# Substitutions in an antibody Fv against a bacterial DUF3795 protein

The target was a bacterial protein containing a DUF3795 domain, and the sequence used may represent only one domain of it. Its site consisted mostly of loops with flanking helical segments, and mixed a small hydrophobic patch with acidic and basic side chains.

Target sequence: MEKMIAYCGIVCTDCPAYIATKTNSEVKAQETANMWSNQFGVKFVIDDVWCDGCLVEGRKCSHCADCKIRSCAISKELENCAYCDDYPCNKLDKFLNFVPNAKKTLEKIRSRLHH

The binder was an antibody Fv with a heavy chain (HC) and a light chain (LC). Each chain was numbered sequentially, and residues without a chain label belong to the target.

Starting design: VH: DVQLQESGPSLVKPSQTLSLTCSVTGDSITSLLWSWIRKFPGNRLEYMGYVNYDGDTSYNPSLKSRISITRDTSKNQYYLDLNSVTTEDTATYYCANLKRDYWGQGTLVTVSA VL: DIVLTQSPATLSVTPGNSVSLSCRASQSIGINLHWYQQKSHESPRLLIKYVSRLASGIPSRFRGRGRGTRFRLSINSVETEDFGMYFCQQNHDGLRTFGGGTKLEIK

Predicted starting complex, target first:
Amino acid sequence: MEKMIAYCGIVCTDCPAYIATKTNSEVKAQETANMWSNQFGVKFVIDDVWCDGCLVEGRKCSHCADCKIRSCAISKELENCAYCDDYPCNKLDKFLNFVPNAKKTLEKIRSRLHH
Amino acid sequence: DVQLQESGPSLVKPSQTLSLTCSVTGDSITSLLWSWIRKFPGNRLEYMGYVNYDGDTSYNPSLKSRISITRDTSKNQYYLDLNSVTTEDTATYYCANLKRDYWGQGTLVTVSA
Amino acid sequence: DIVLTQSPATLSVTPGNSVSLSCRASQSIGINLHWYQQKSHESPRLLIKYVSRLASGIPSRFRGRGRGTRFRLSINSVETEDFGMYFCQQNHDGLRTFGGGTKLEIK
């Protein structure tokens, strides 16, 4: 399966929400909702989890559906936030504090770009 | 059981500020997005904006910075302020959470001299 | 920025017959199109999310189809409880917008 890197640096193909969606697994979706509830300190339910991936025209998880990071990257016609001249902006940095693997992904991409 | 209830004046004069309160019971407003939506005469719906769990806001650009959505987490309430109203702001105002399909009953606000 | 255009504005139907309502987006929104119903003196409620997924408690006579810019809501064998306003709503990117609505009324 080709790797899908979201605008914010999440690797969608490794994301439990994407995997739950592609396998149509309510069990995995519930596990993901519980994990996000603990991680972000707000309640998530199964309906918040379903996601076809950030880059495609499909369902978006509740976080991604109203994501200002995604909207900004699209408006600037960026492949992802690693390509932004304002990296890391305030909104991205705030989000990445909760999702350290996404931060690692973007930093890896940026290191390749400045080589 | 989650309930949303709008409260505020039913009549506001032009150039004044329209101020509404949404009281929420059965869920915390520190959960996901809490919105204001209005329905004009003629049945057109307009999404006005939201306040998120962390206090972040987003507003409809058409309201030209006239809008402010705030909250008081200790009262479990969130608020709409719409400045400098005109008769074109006459509408039924709803508080809502579209991620959970929660809606208030709506309150008609008439802007008239 | 994304305009949703609903047609027809009013649709008159005899109970028992089937109807189809149209929603067109000014740009592609993929499957990020939802349908709301609002009956007289009630608040809106969600009928269908993501084009075709029925919300909890919604009867199977409601069905959605579409992708991209063209969407339809079908009601098979309309019942008297179905009369009211129907709105499409998108949340693809940026600001949420609603369609202008279709009024479903008794013929």

All structures and effects came from comparing computed models of the complex, and none was measured.

In the starting model, HC L32 and HC Y53 rested on F44 and V42, while LC I31 and LC Y50 lay against G58 and R59. Salt bridges joined HC R100 to D48, HC D56 to K68, LC K49 to D47, LC D93 to R70, and both HC K99 and LC R96 to D66. Each variant was built on and compared with the best design so far, called the template.

## The V42–F44 patch and the E57–R59 loop

The HC L32S and HC Y53F change was predicted to hurt binding severely. Serine removed most of the hydrophobic side chain covering F44, and phenylalanine removed the hydroxyl from the ring beside V42. The variant could not be placed reliably on the target, and the two effects could not be separated.

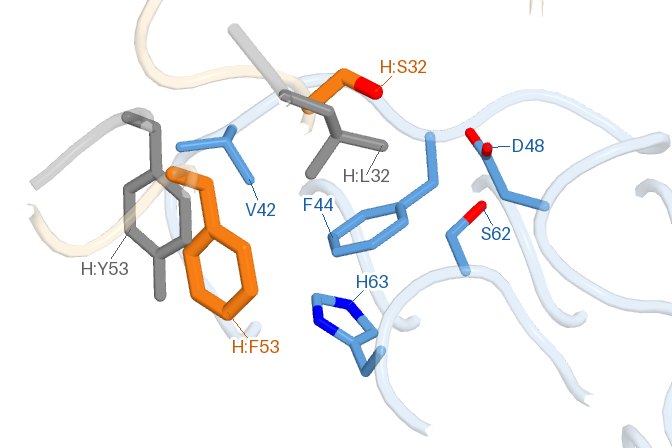
HC L32S and HC Y53F near V42, F44 and S62, with old side chains in gray, new ones in orange and target residues in blue. Dashes in these pictures mark polar contacts in a single prediction; the description keeps to bonds found in a majority of the models.

The HC R100E and LC I31Q variant, set against the template, was a far weaker predicted binder. Glutamate put a negative charge where arginine had paired with D48, and glutamine made the group lying on G58 polar. Repulsion and poorer packing were both plausible, although no dependable model emerged to show either.

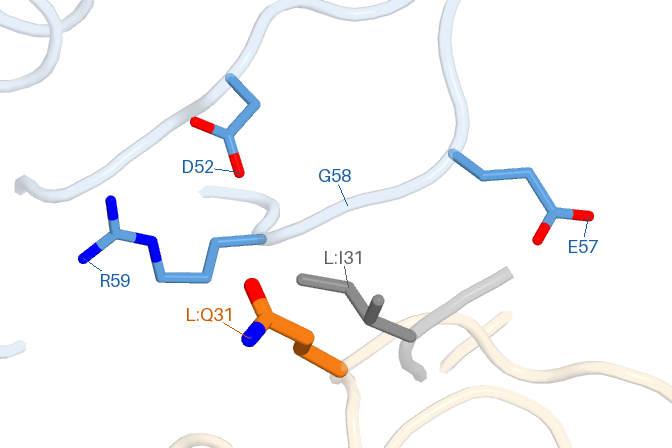
LC I31Q with D52, E57, G58 and R59.

For HC S31V with LC G30R, modelled binding got much worse. HC S31 had no persistent contact, and LC G30 only grazed E57. Arginine might have paired with that glutamate, but the binding geometry became uncertain, and the slight original contacts did not explain why.

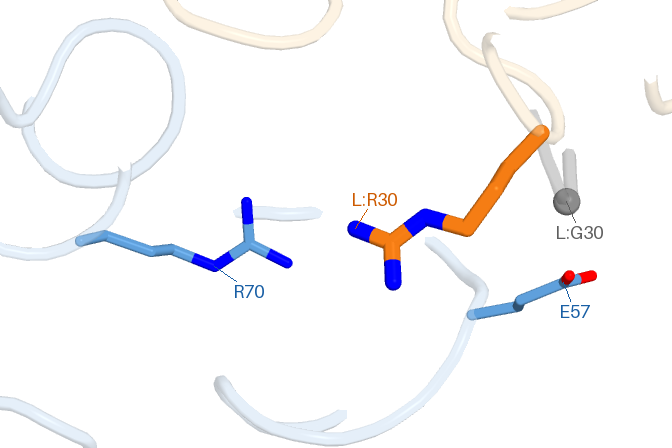
LC G30R with E57 and R70.

Checked in silico, HC D56G with LC G30P, LC Y50H and LC G94A looked like a major downgrade. The set removed the salt bridge to K68, shrank the ring on R59, and replaced flexible glycines near E57 and S71. Any of these could have contributed to the poorly defined complex.

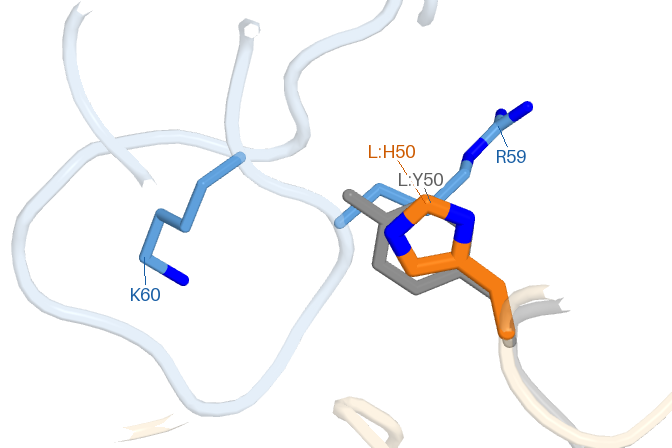
LC Y50H with R59 and K60, the variant overlaid on the template's pose.

## The basic residues R59, K68 and R70

After LC R53Y and LC D93E, the predicted affinity was higher. LC R53 had held a positive charge close to R59, whereas tyrosine packed against that arginine. Exchanging repulsion for an aromatic face, a good partner for a guanidinium group, was a likely source of the gain, though it was not tested alone.

LC E93 gave up the aspartate's salt bridge to R70 and only brushed I74. Nearby, E57 lost its hydrogen bond with LC S28 and gained a salt bridge with framework residue LC R67. Both substitutions were carried into the new template.

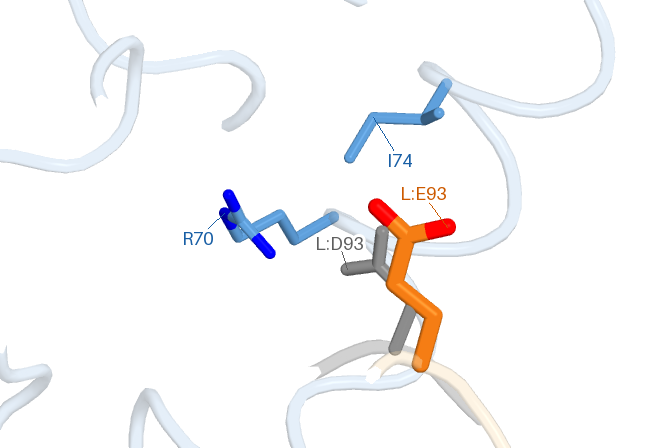
LC D93E with R70 and I74.

The HC D56E and LC Y50K change was expected to weaken binding sharply. HC D56 had lain against K68 and paired with its charge, and glutamate kept that charge on a longer arm. LC Y50 had packed on R59 and hydrogen-bonded to the K60 backbone, so lysine probably fitted badly in this basic region. No credible arrangement was found.

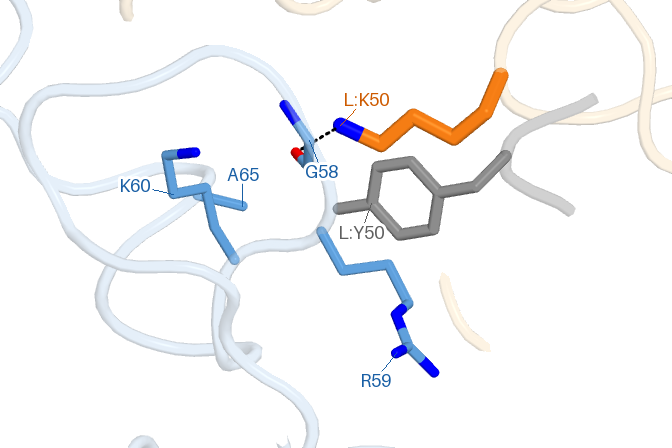
LC Y50K with G58, R59, K60 and A65.

Relative to the template, the HC D56T and LC G30P variant was a much poorer binder in the model. Threonine could not maintain the salt bridge to K68, and proline would have restricted the CDR-L1 backbone beside E57. The position of the Fv was left unresolved.

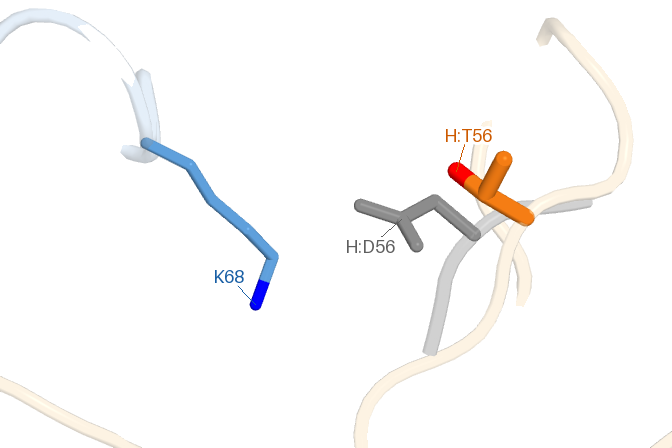
HC D56T with K68.

## The light-chain loops facing G58 and R59

With LC G30H and LC I31F, computed binding deteriorated greatly. Two rings replaced a glycine at the edge of E57 and an isoleucine fitted against G58 and R59. Crowding against the target loop was a reasonable inference, but the model was too uncertain to confirm it.

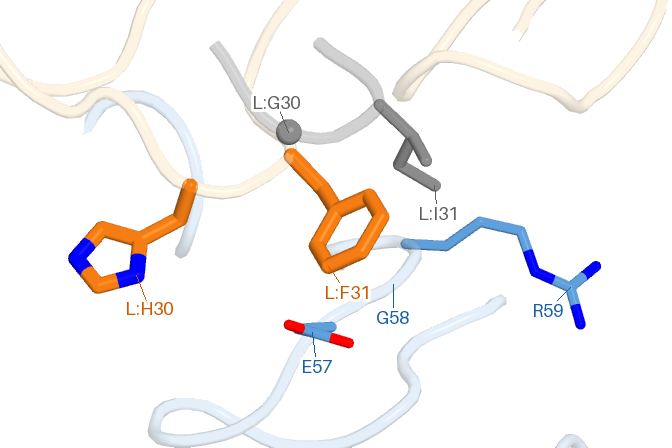
LC I31F and LC G30H with E57, G58 and R59.

Evaluated computationally, LC Y53Q with LC N91I appeared to be a large step down. Glutamine withdrew the recently added ring from R59, and isoleucine replaced a polar amide that lightly touched A65. No trustworthy complex resulted. This was consistent with R59 preferring an aromatic partner to a merely uncharged one, although LC N91I may have been responsible instead.

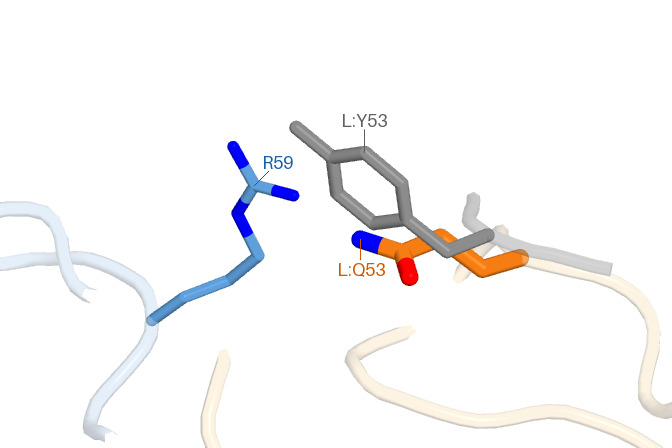
LC Y53Q with R59.

Following HC Y50W, HC D56N, LC Y50F and LC N91G, the expected affinity was far lower. Tryptophan added bulk at a marginal contact with D66 and K68, and asparagine neutralized the charged partner of K68. Phenylalanine kept the ring next to R59 but had no hydroxyl to offer the K60 backbone, while glycine removed the side chain near A65. The variant lacked a well-supported orientation.

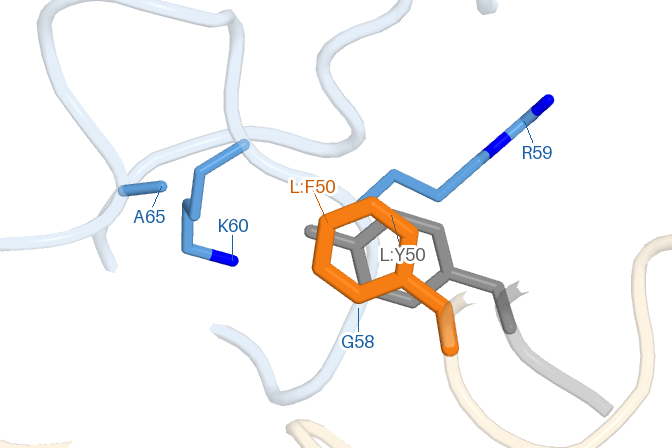
LC Y50F with G58, R59, K60 and A65.

## The heavy-chain face from V42 to K68

The combined HC S31V, HC Y53F, HC S58D and HC K99L change was predicted to help binding. Where serine had only skimmed V42, HC V31 packed on both V42 and F44, a suitable hydrophobic match. HC D58 settled against K68, which the serine had scarcely reached, and placed an acidic group by the lysine. HC position 53 had no persistent contact with either ring.

HC L99 lost the lysine's salt bridge to D66, along with its packing and backbone hydrogen bond at S62, and made only glancing contacts. Elsewhere, LC K49 and LC N91 gained hydrogen bonds to the backbones of D47 and A65.

All four substitutions entered the template, and none could be credited individually. HC S31V and HC Y53F had each appeared in a much weaker variant, so those earlier losses probably reflected the accompanying substitutions or the different template.

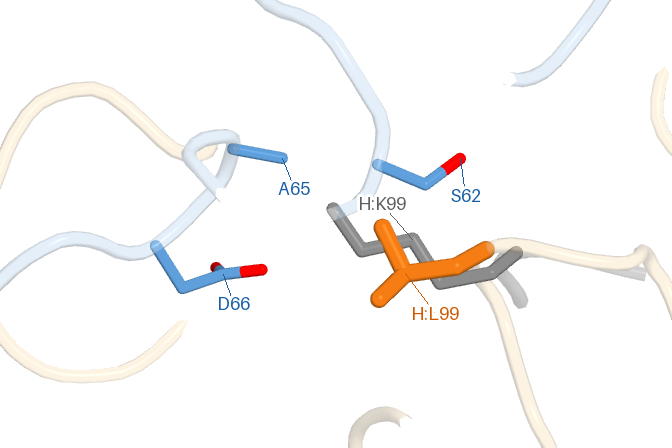
HC K99L with S62, A65 and D66.

Compared with this template, the HC D27V, HC V31A, HC R100Y and LC I31L variant was a far weaker modelled binder. Alanine trimmed the new contact with V42 and F44, and tyrosine removed the arginine that had bridged to D48 and hydrogen-bonded to the K43 backbone. The other substitutions altered a faint contact with V42 and the branching of the side chain on G58. The Fv could not be positioned with confidence.

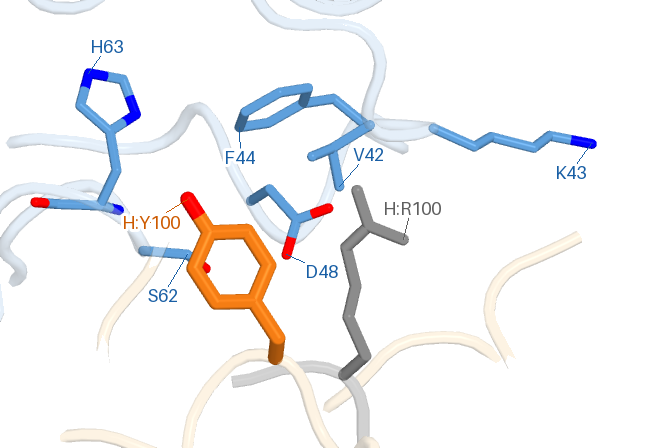
HC R100Y with K43, F44 and D48.

In the case of HC S28R, HC L32A, LC N32Y and LC Y50F, predicted binding became much worse, although a defined complex was obtained. HC R28 packed on V42, which serine had barely reached, and the contact at HC position 32 moved from S62 to H63. LC Y32 replaced a slight touch on G58 with packing on E57 and a hydrogen bond to R70, while LC F50 lay against R59 and K60.

HC Y50, HC F53 and HC R100 also gained contacts with K68, F98 and F44, respectively, but HC D58 left K68. The contacts did not readily explain so large a loss, and showed that added contacts need not improve a design.

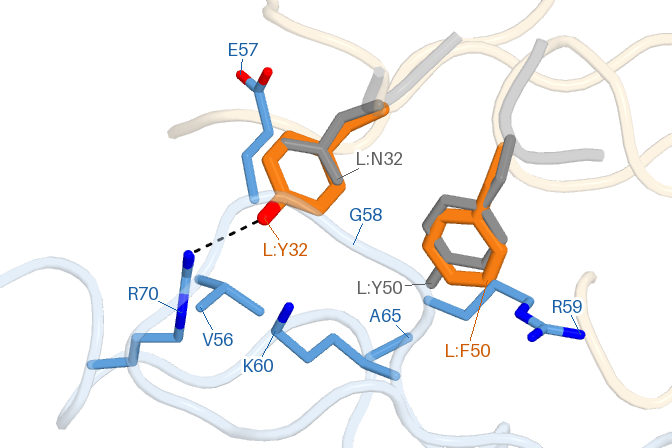
LC Y50F and LC N32Y with E57, R59, K60 and R70.

Modelled together, HC L32S and HC D56Q looked like a substantial downgrade and gave no reliable geometry. In this template HC L32 packed on S62, while HC D56 only brushed K94. Because HC L32S had now appeared in two heavy losses with different partners, the leucine's bulk seemed likely to matter.

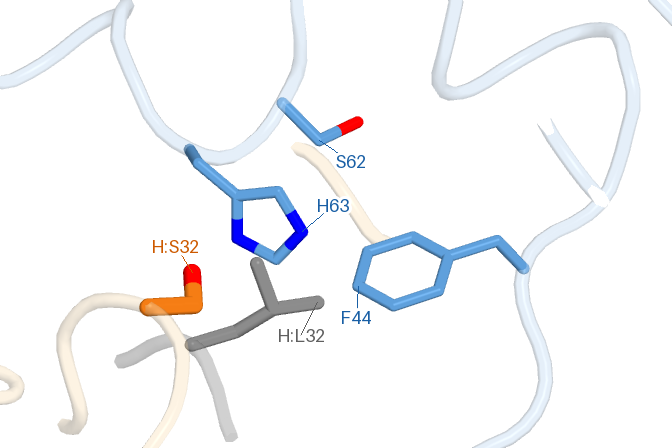
HC L32S with F44, S62 and H63.

## The surroundings of R59, S62 and D66

After LC G30R and LC Y53R, the computed affinity was much lower, and the complex was poorly determined. The reversion at LC position 53 replaced the ring on R59 with a like charge, probably restoring repulsion. LC G30R again placed a long side chain near E57 and may have added to the loss.

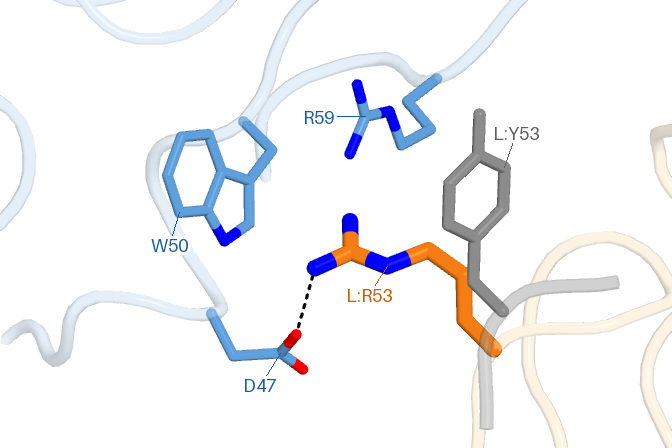
LC Y53R with D47, W50 and R59.

The HC L33F and LC Y53R change was predicted to impair binding heavily. Phenylalanine enlarged the side chain resting on D66, and arginine again displaced the aromatic partner of R59. With no convincing placement, crowding could not be distinguished from charge repulsion.

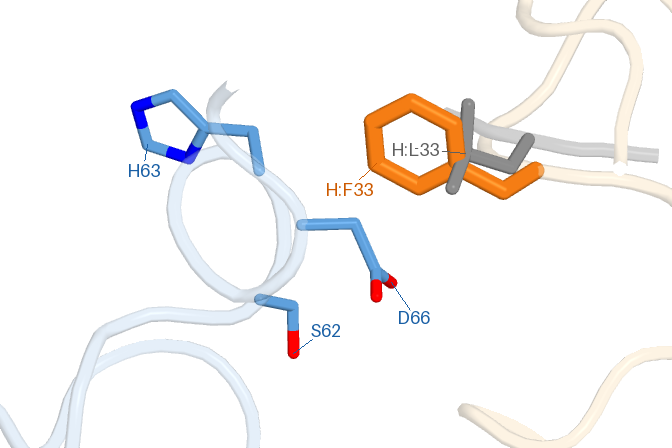
HC L33F with S62, H63 and D66.

Set against the template, the HC R100H, LC S56G, LC E93Q and LC R96L variant was expected to bind far more weakly. Shorter and mostly neutral, histidine was a poor replacement for the arginine at D48 and K43, and leucine could not preserve the salt bridge to D66. LC S56 and LC E93 had been only marginally in contact with D47 and S71. The arginines were therefore the likelier cause, though the model was indeterminate.

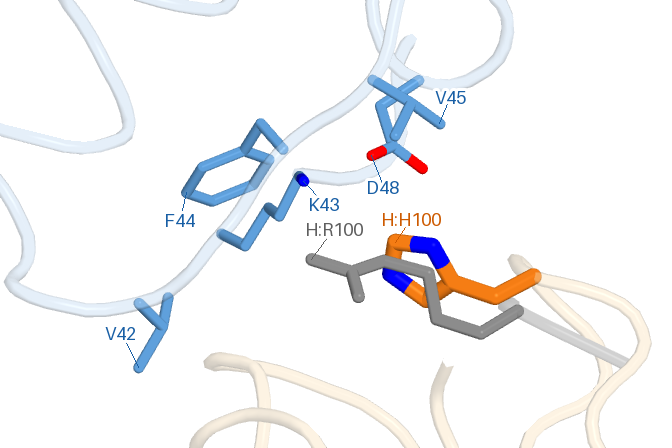
HC R100H with K43, F44 and D48.

For HC L32D with LC G30K, LC I31L and LC Y53R, modelled binding fell steeply. Aspartate replaced the hydrophobic group on S62, lysine added length beside E57, leucine reshaped the contact with G58, and arginine returned a positive charge to R59. Each position had featured in earlier losses, and again no secure binding mode was found.

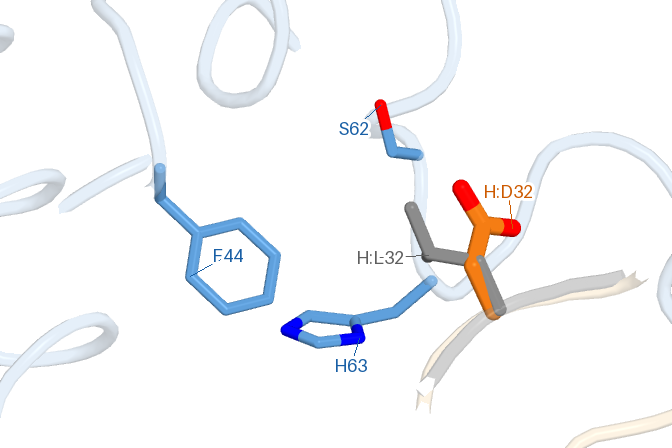
HC L32D with F44, S62 and H63, the variant superimposed on the template's pose.

## The complete interface

The best design carried HC S31V, HC Y53F, HC S58D and HC K99L together with LC R53Y and LC D93E. It was predicted to bind far better than the starting Fv, with moderate confidence in the modelled interface.

Final design: VH: DVQLQESGPSLVKPSQTLSLTCSVTGDSITVLLWSWIRKFPGNRLEYMGYVNFDGDTDYNPSLKSRISITRDTSKNQYYLDLNSVTTEDTATYYCANLLRDYWGQGTLVTVSA VL: DIVLTQSPATLSVTPGNSVSLSCRASQSIGINLHWYQQKSHESPRLLIKYVSYLASGIPSRFRGRGRGTRFRLSINSVETEDFGMYFCQQNHEGLRTFGGGTKLEIK

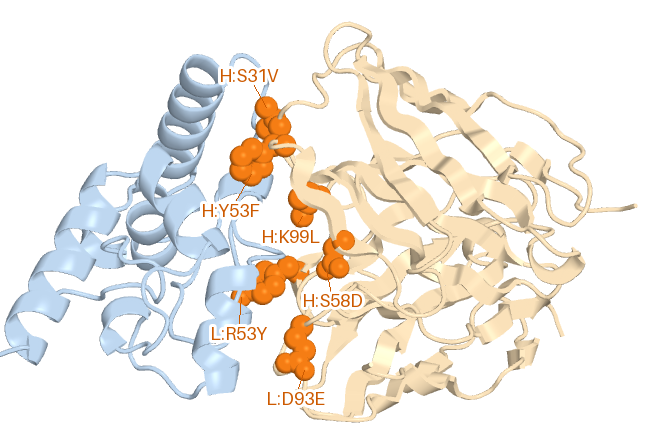
The whole final complex, with the target in pale blue, the binder in pale orange and side chains that differ from the start as orange spheres.

Because substitutions were always tested in groups, preferences at single positions remained inferences. The predictions favored medium-sized aliphatic side chains at HC V31 for V42 and F44, HC L32 for S62, HC L33 for D66, and LC I31 for G58. R59 was best served by tyrosines at LC positions 50 and 53.

The favored design also matched charges, with HC R100 at D48, LC R96 at D66, LC R67 at E57, HC D54 at K94, and HC D58 packed against K68. LC K49 and LC N91 supplied hydrogen bonds to the target backbone. The starting salt bridges from HC K99 and LC D93 could be given up in the combinations tested.

The predictions argued against positive charge beside R59, removing the arginines facing D48 and D66, and small or polar residues at HC position 32. They also favored retaining LC G30, LC I31 and HC D56, since every variant that replaced one of them fared much worse.